# Side-chain replacements in a minibinder against a ferritin-like protein

A tryptophan stands at the centre of this binding site, with a largely hydrophobic helical surface around it and charged residues alongside. It belongs to the target, a ferritin-like domain-containing protein from Alphaproteobacteria.

Target sequence: MTADTSQLKSLVKTTIDSAEGYRQAADNAESNALKQVLNDAAAKRRQLVDMLNGELQRLGEDRQEDGSVAGSIHHTWVSITSAFADNDEAAVDRVEEGEDYLKGQFEDALKDQGWQPETRNVLQRAYGEVSEGERLADRLKQAYD

Starting minibinder, 94 residues: ESPEERIERIARRAAEVFYRGMIIEGGEEKLGEIAEKIRRALFRNRESVDEIYVALEKALLQIRELRRKHPENEVIREAIEVIEELLEEVRRLR

All structures and binding effects described here were predicted by computation, and none was measured in an experiment.

In the starting complex, that tryptophan, target Trp77, was surrounded by binder residues Ala15, Phe18, Tyr19, Met22 and Ile34. Each variant was made from the running best, initially the starting design, and compared with it. All replacements were in the binder.

## Phe18→Thr

Phe18, in binder helix 1, lay against target Ile73, Thr76, Trp77 and Ile80. Applied to the running best, Phe18→Thr was predicted to disfavor binding strongly.

The variant could not be placed on the target with confidence, so its contacts were unknown. Threonine was probably too small and polar to cover the surface that the aromatic ring had spanned.

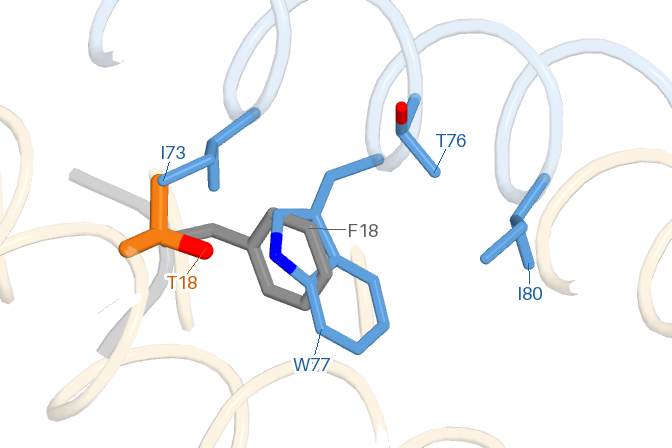
Phe18→Thr, with the old side chain in gray, the new one in orange, and target Ile73, Thr76, Trp77 and Ile80 in blue. Each close-up shows one of several predicted models, with close polar atoms joined by dashes; the discussion ignores those that don't recur across predictions.

## Ile38→Met

Ile38, in helix 2, touched target Phe84. When it came to Ile38→Met, predicted binding got better, and the variant became the running best.

Methionine kept the Phe84 contact, while binder Ile23 gained one with target Tyr101. A longer, unbranched side chain may have settled more easily against the phenylalanine ring while keeping the position hydrophobic.

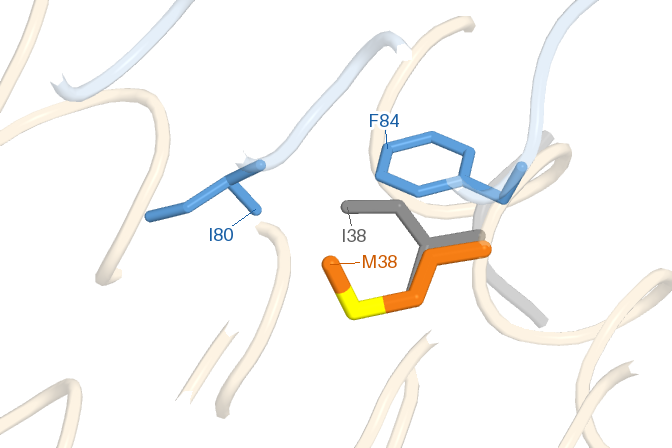
Ile38→Met with target Ile80 and Phe84.

## Ile23→Asp

Ile23, in the loop after helix 1, now contacted target Ala70 and Tyr101. Set against the running best, Ile23→Asp came out about equivalent in predicted binding and was not kept.

Aspartate stayed against Tyr101 but left Ala70, and binder Ile24 also reached Tyr101. That new contact may have offset the loss.

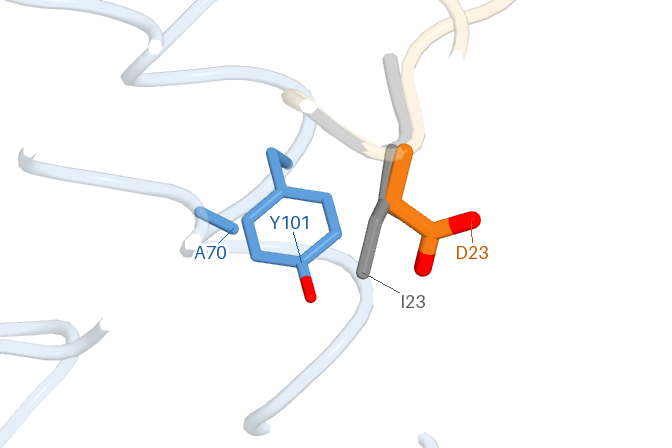
Ile23→Asp with target Ala70 and Tyr101.

## Ile34→Lys + Ala41→Asp

In helix 2, Ile34 touched target Trp77 and Phe84, and Ala41 touched Phe84. The Ile34→Lys + Ala41→Asp variant was predicted to bind less favorably than the running best.

Lys34 traded its aromatic neighbours for a salt bridge with target Glu97, close to the like charge of target Arg94. Binder Lys30 lost its own bridge to Glu97, and Asp41 remained against Phe84. Exchanging hydrophobic contact for a contested ion pair was plausibly costly, though neither replacement was tested alone.

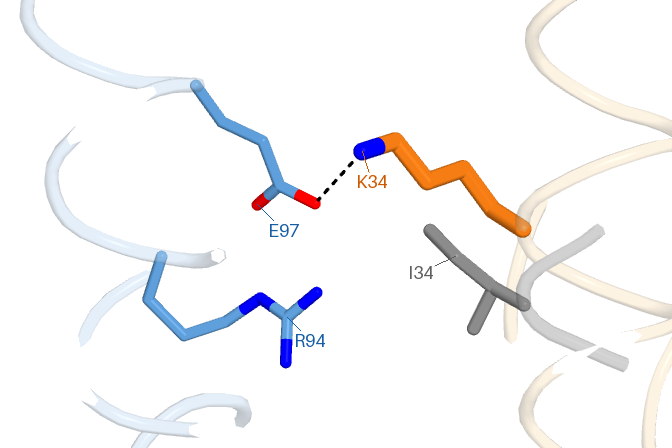
Ile34→Lys with target Arg94 and Glu97, the old binder laid onto the new pose.

## Gly27→Ser + Ala41→Lys

Loop residue Gly27 had no lasting contact with the target, while Ala41 rested on target Phe84. Applied together, Gly27→Ser + Ala41→Lys favored binding in the predictions, and both joined Met38 in the running best.

Lys41 kept the Phe84 contact and formed a salt bridge with target Asp86. Binder Met38 reached target Trp77, and binder Leu42 and Leu56 met Phe84 as Ile34 and Lys37 left it. Lysine seemed well suited, since its hydrocarbon stem can lie along a ring while its tip pairs with an acid. Ser27 made no steady contact but could have influenced the loop, so the credit belonged to the pair.

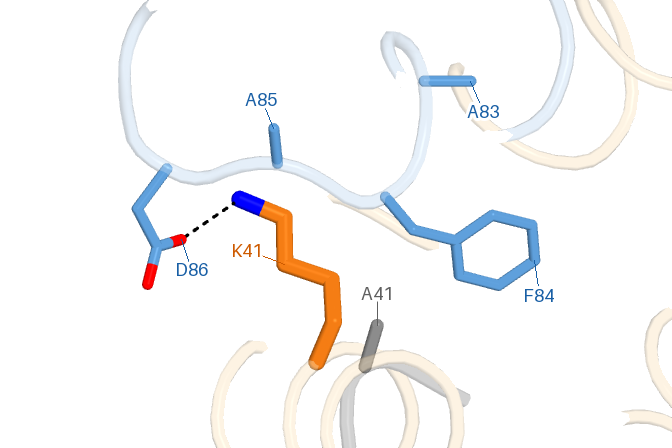
Ala41→Lys with target Ala83, Phe84, Ala85 and Asp86.

## Glu8→Leu

Glu8 sat in helix 1, away from the interface. With Glu8→Leu, modelled binding got worse.

Leucine did not reach the target either, but the bridge from binder Lys41 to target Asp86 disappeared, as did contacts made by binder Met38 and Leu42. The effect was presumably indirect, and the contacts did not reveal its route.

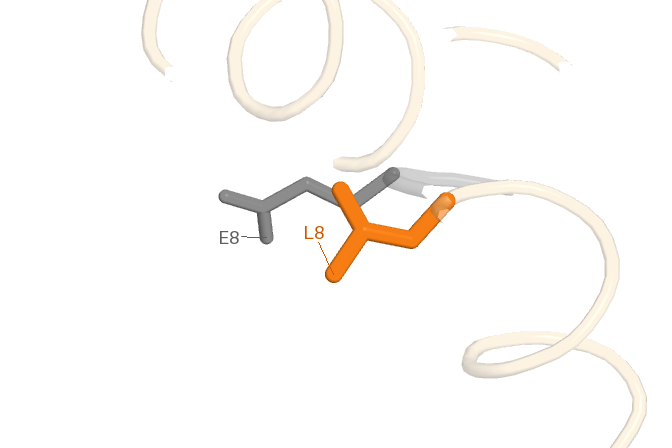
Glu8→Leu, with no target residue near enough to be drawn.

## Ile23→Asp with Ser27 and Lys41 present

In the current running best, Ile23 touched only target Ala70. Ile23→Asp versus this design was computed to be weaker in binding.

Aspartate gave up Ala70 and hydrogen-bonded to target Tyr101. Binder Ile24 already touched Tyr101, so the compensation suggested earlier may no longer have been available. The same replacement can fare differently once its background changes.

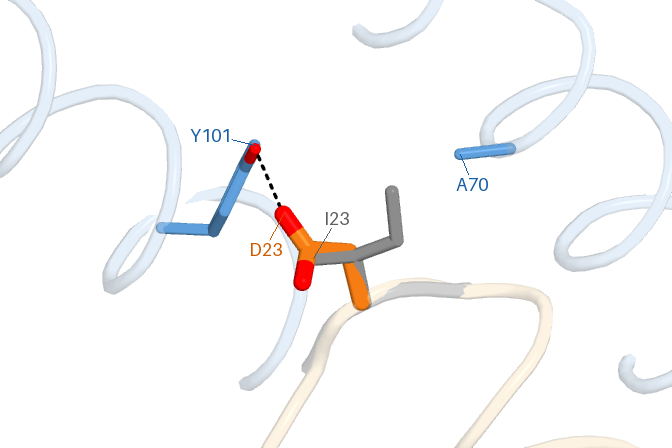
Ile23→Asp beside target Ala70 and Tyr101.

## Ile63→Leu

Ile63, in helix 3, only grazed target Ile73. In simulations, the Ile63→Leu variant was predicted to bind about as favorably as the running best, and it was not adopted.

Leucine met target Thr76, binder Gln62 hydrogen-bonded to the same residue, and binder Ile76 reached target Val69. Additional contacts did not automatically bring a predicted gain.

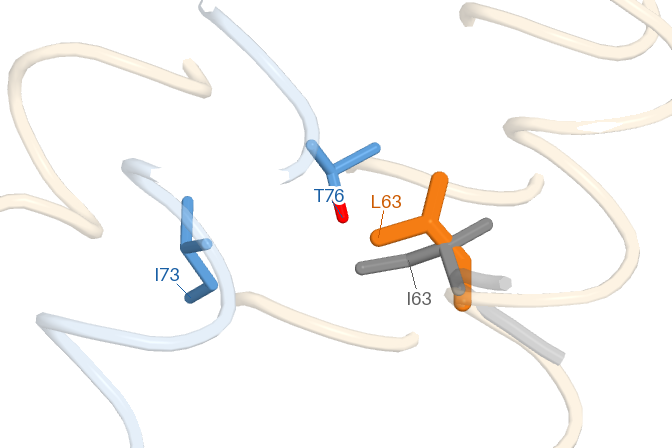
Ile63→Leu with target Ile73 and Thr76.

## Ile23→Asp + Ile24→Leu

Ile23 touched target Ala70, and its loop neighbour Ile24 lay against target Glu97 and Tyr101. Applied to the running best, Ile23→Asp + Ile24→Leu heavily disfavored predicted binding.

Both new side chains contacted only Tyr101. Binder Tyr19 lost its hydrogen bond to target Arg94 and its packing against Glu97, and binder Lys41 lost its salt bridge. The setback exceeded that of Asp23 alone, suggesting that changing both loop residues unsettled the nearby polar contacts.

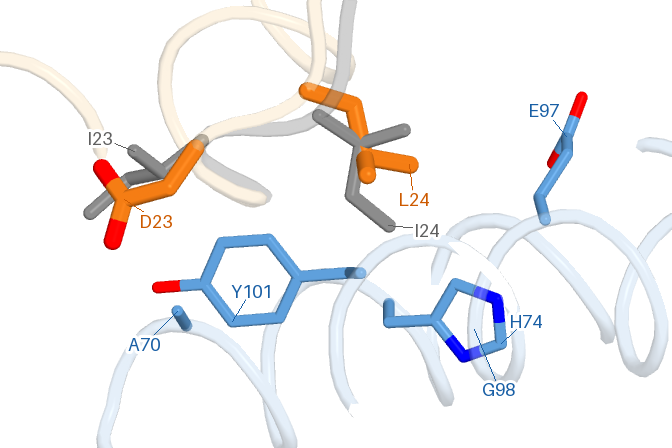
Ile23→Asp + Ile24→Leu with target Ala70, His74, Glu97, Gly98 and Tyr101.

## Val49→Ile

Val49, in helix 3, made no persistent target contact. With Val49→Ile, predicted binding stayed about where it was, and valine was retained.

Isoleucine also remained off the interface, which probably explained the tolerance. A new hydrogen bond between binder Tyr19 and target Trp77 brought no evident benefit.

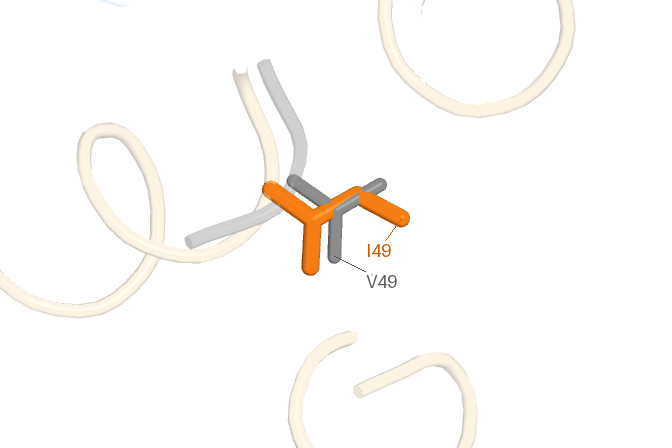
Val49→Ile, with no target residue close enough to show.

## Val54→Pro

Val54 was another helix 3 residue without a steady partner on the target. Compared with the running best, Val54→Pro gave weaker predicted binding.

Proline made no steady contact either. It lacks the backbone amide hydrogen needed for helical hydrogen bonding, so it likely strained a helix that carried interface residues.

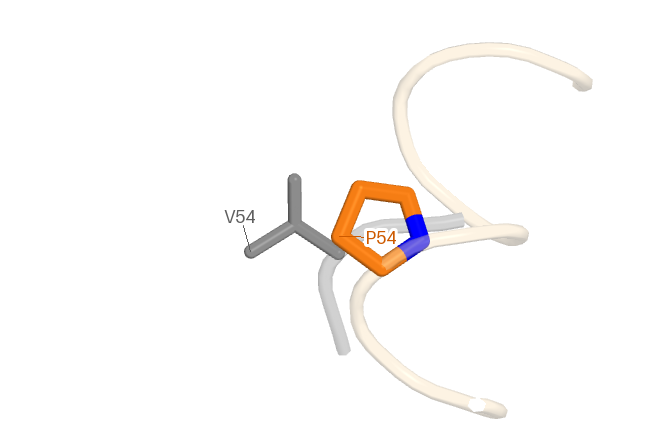
Val54→Pro, with no target residue within drawing range.

## Ile52→Gln

Ile52, in helix 3, leaned on target Phe84. In complex with the target, the Ile52→Gln variant was computed to bind less favorably than the running best.

Glutamine still touched Phe84 and added a hydrogen bond to the backbone of target Ala83. However, binder Met38 lost target Trp77, and binder Lys41 lost its salt bridge. The new bond apparently did not repay the cost of placing a polar amide in a hydrophobic cluster.

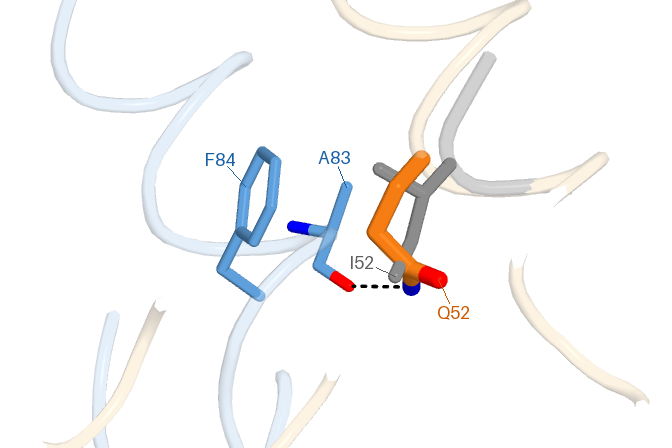
Ile52→Gln with target Ala83 and Phe84.

## Ala15→Asp

Ala15, in helix 1, held its methyl group against target Trp77. Introduced into the running best, Ala15→Asp was predicted to disfavor binding.

Aspartate still touched Trp77, but binder Tyr19 lost that ring along with its hydrogen bonds to target Arg94 and Glu97. A larger, charged side chain in this snug spot probably disturbed the tyrosine's fit.

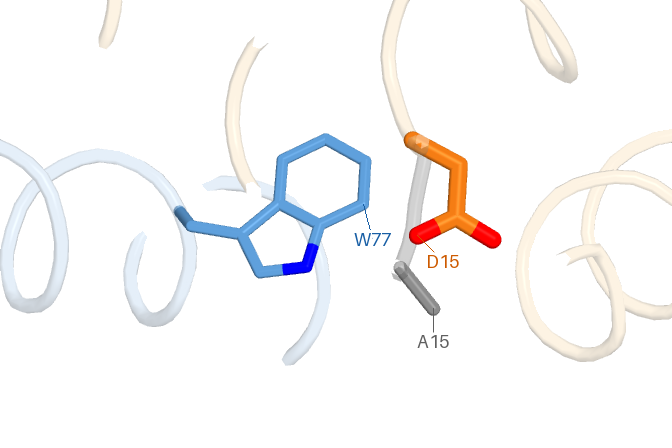
Ala15→Asp with target Trp77.

## Ile24→Leu + Ile63→Leu

Ile24 contacted target Glu97 and Tyr101, while Ile63 brushed target Ile73. When it came to Ile24→Leu + Ile63→Leu, computed binding was essentially unchanged, and neither was carried forward.

Leu24 kept only Tyr101, and Leu63 again met target Thr76. Since Leu63 alone had been neutral, Leu24 appeared tolerable too, at least while Ile23 remained beside it.

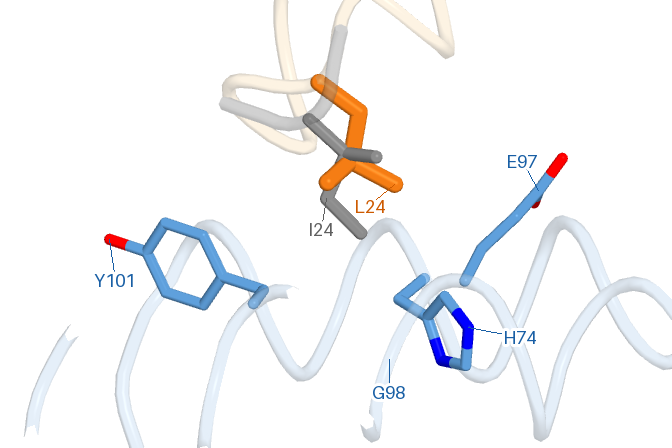
Ile24→Leu with target His74, Glu97, Gly98 and Tyr101.

## Lys58→Arg + Ile63→Leu

In helix 3, Lys58 had no stable target contact and Ile63 scarcely reached target Ile73. Lys58→Arg + Ile63→Leu was roughly equivalent to the running best in predicted binding and was set aside.

Leu63 reproduced its earlier contacts, including target Thr76. Arg58 preserved a positive charge away from the interface and seemed to add nothing.

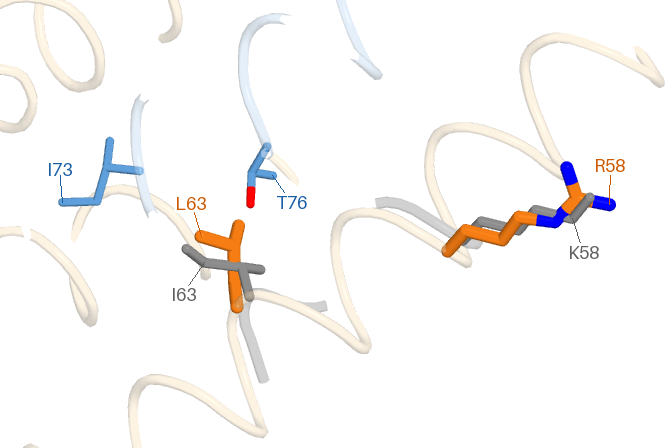
Lys58→Arg + Ile63→Leu with target Ile73 and Thr76.

## Phe18→Val

Phe18 still spanned target Ile73, Thr76, Trp77 and Ile80. In simulations, the Phe18→Val variant was predicted to bind far less favorably than the running best.

Valine reached only Trp77, and binder Lys41 lost its salt bridge. Valine resembles threonine in shape but is nonpolar, so the two results together suggested that this position needed the ring's size, and that hydrophobicity alone was insufficient.

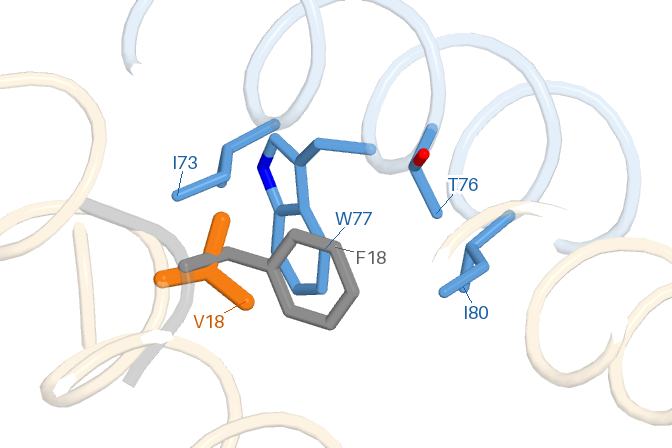
Phe18→Val with target Ile73, Thr76, Trp77 and Ile80.

## Met22→Lys + Gln62→Glu

Met22, in helix 1, nestled among target Ile73, His74 and Trp77, while Gln62, in helix 3, skimmed target Gln24, Thr76 and Ser79. Applied to the running best, Met22→Lys + Gln62→Glu sharply disfavored modelled binding.

Lys22 held no steady contact, and Glu62 hydrogen-bonded to Ser79. The salt bridges from binder Lys37 to target Glu89 and from binder Lys41 to target Asp86 vanished. Lysine's charge probably kept it out of methionine's niche, although Glu62 may have shared the blame.

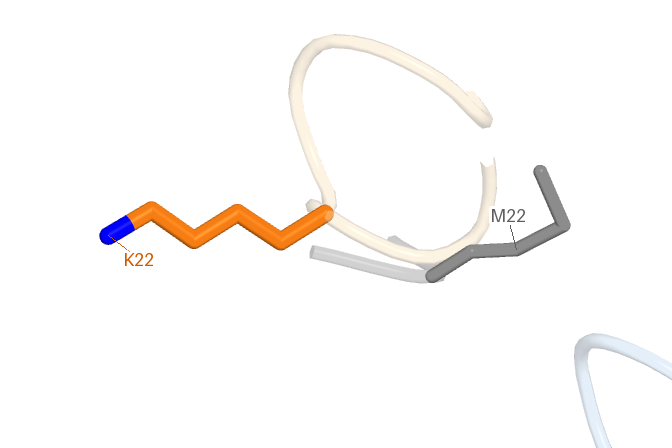
Met22→Lys, the old binder laid onto the new pose, with no target residue near enough to be drawn.

## Leu66→Pro

Leu66, in helix 3, touched target Ser72. With Leu66→Pro, predicted binding got worse.

Proline kept that contact, but contacts along helix 2 shifted, and binder Lys37 lost its bridge to target Glu89. As at position 54, a distorted helix was a plausible cause.

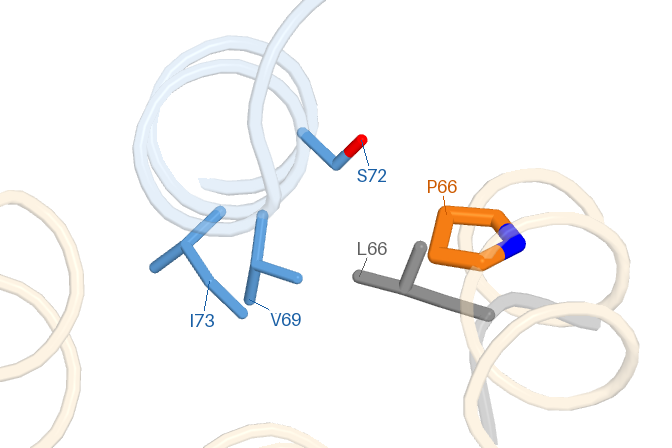
Leu66→Pro with target Val69, Ser72 and Ile73.

## Met22→Lys + Lys41→Glu

Met22 contacted target Ile73, His74 and Trp77, while Lys41 lay on target Phe84 and paired with target Asp86. The Met22→Lys + Lys41→Glu variant was predicted to bind less favorably than the running best.

Lys22 again left its niche, merely grazing target Tyr101. Glu41 kept Phe84 but, being acidic, could not form a salt bridge with Asp86. Either loss could have contributed.

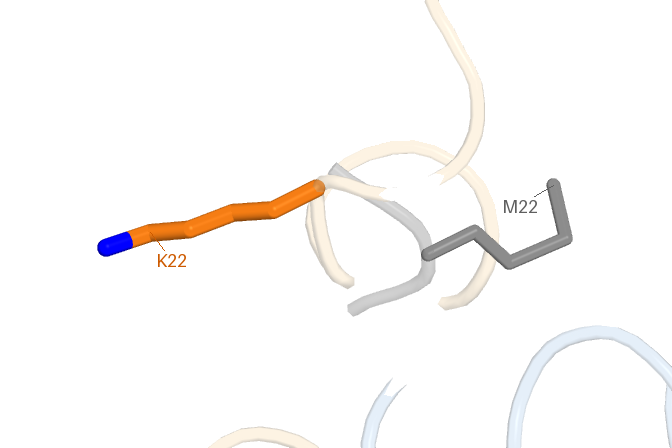
Met22→Lys, the old binder overlaid on the new pose, with no target residue close enough to show.

## The overall best design

The best design carried Gly27→Ser + Ile38→Met + Ala41→Lys. Its predicted binding was far better than that of the starting design, and its interface was modelled with confidence.

Final sequence: ESPEERIERIARRAAEVFYRGMIIEGSEEKLGEIAEKMRRKLFRNRESVDEIYVALEKALLQIRELRRKHPENEVIREAIEVIEELLEEVRRLR

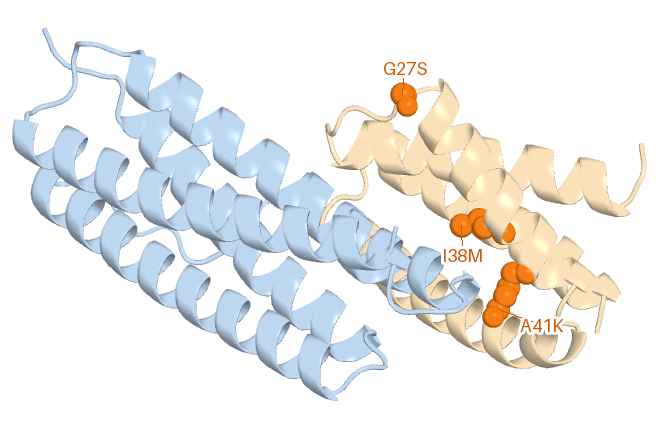
The whole final complex, with the target in pale blue, the binder in pale orange, and the Ser27, Met38 and Lys41 side chains as orange spheres.

## What this target wants from a binder

The predictions favored close hydrophobic cover around target Trp77: a large aromatic ring at binder position 18, a small alanine at 15, methionine at 22 and isoleucine at 34, although the last two were only changed alongside other residues. Binder Tyr19, never replaced, linked this patch to target Arg94 and Glu97. In the adjoining loop, isoleucine was the safer choice at 23, and with it in place, position 24 accepted isoleucine or leucine.

Around target Phe84, the predictions favored a flexible methionine at binder position 38 and a nonpolar residue at 52. At the rim, binder Lys30, Lys37 and Lys41 paired with target Glu97, Glu89 and Asp86, respectively, with the gain from Lys41 seen only together with Ser27.

Conservative replacements at binder positions 49, 58 and 63 made little predicted difference. The favored designs avoided shrinking Phe18, placing charge against target Trp77, exchanging the outlying Glu8 for leucine, and putting proline into helix 3.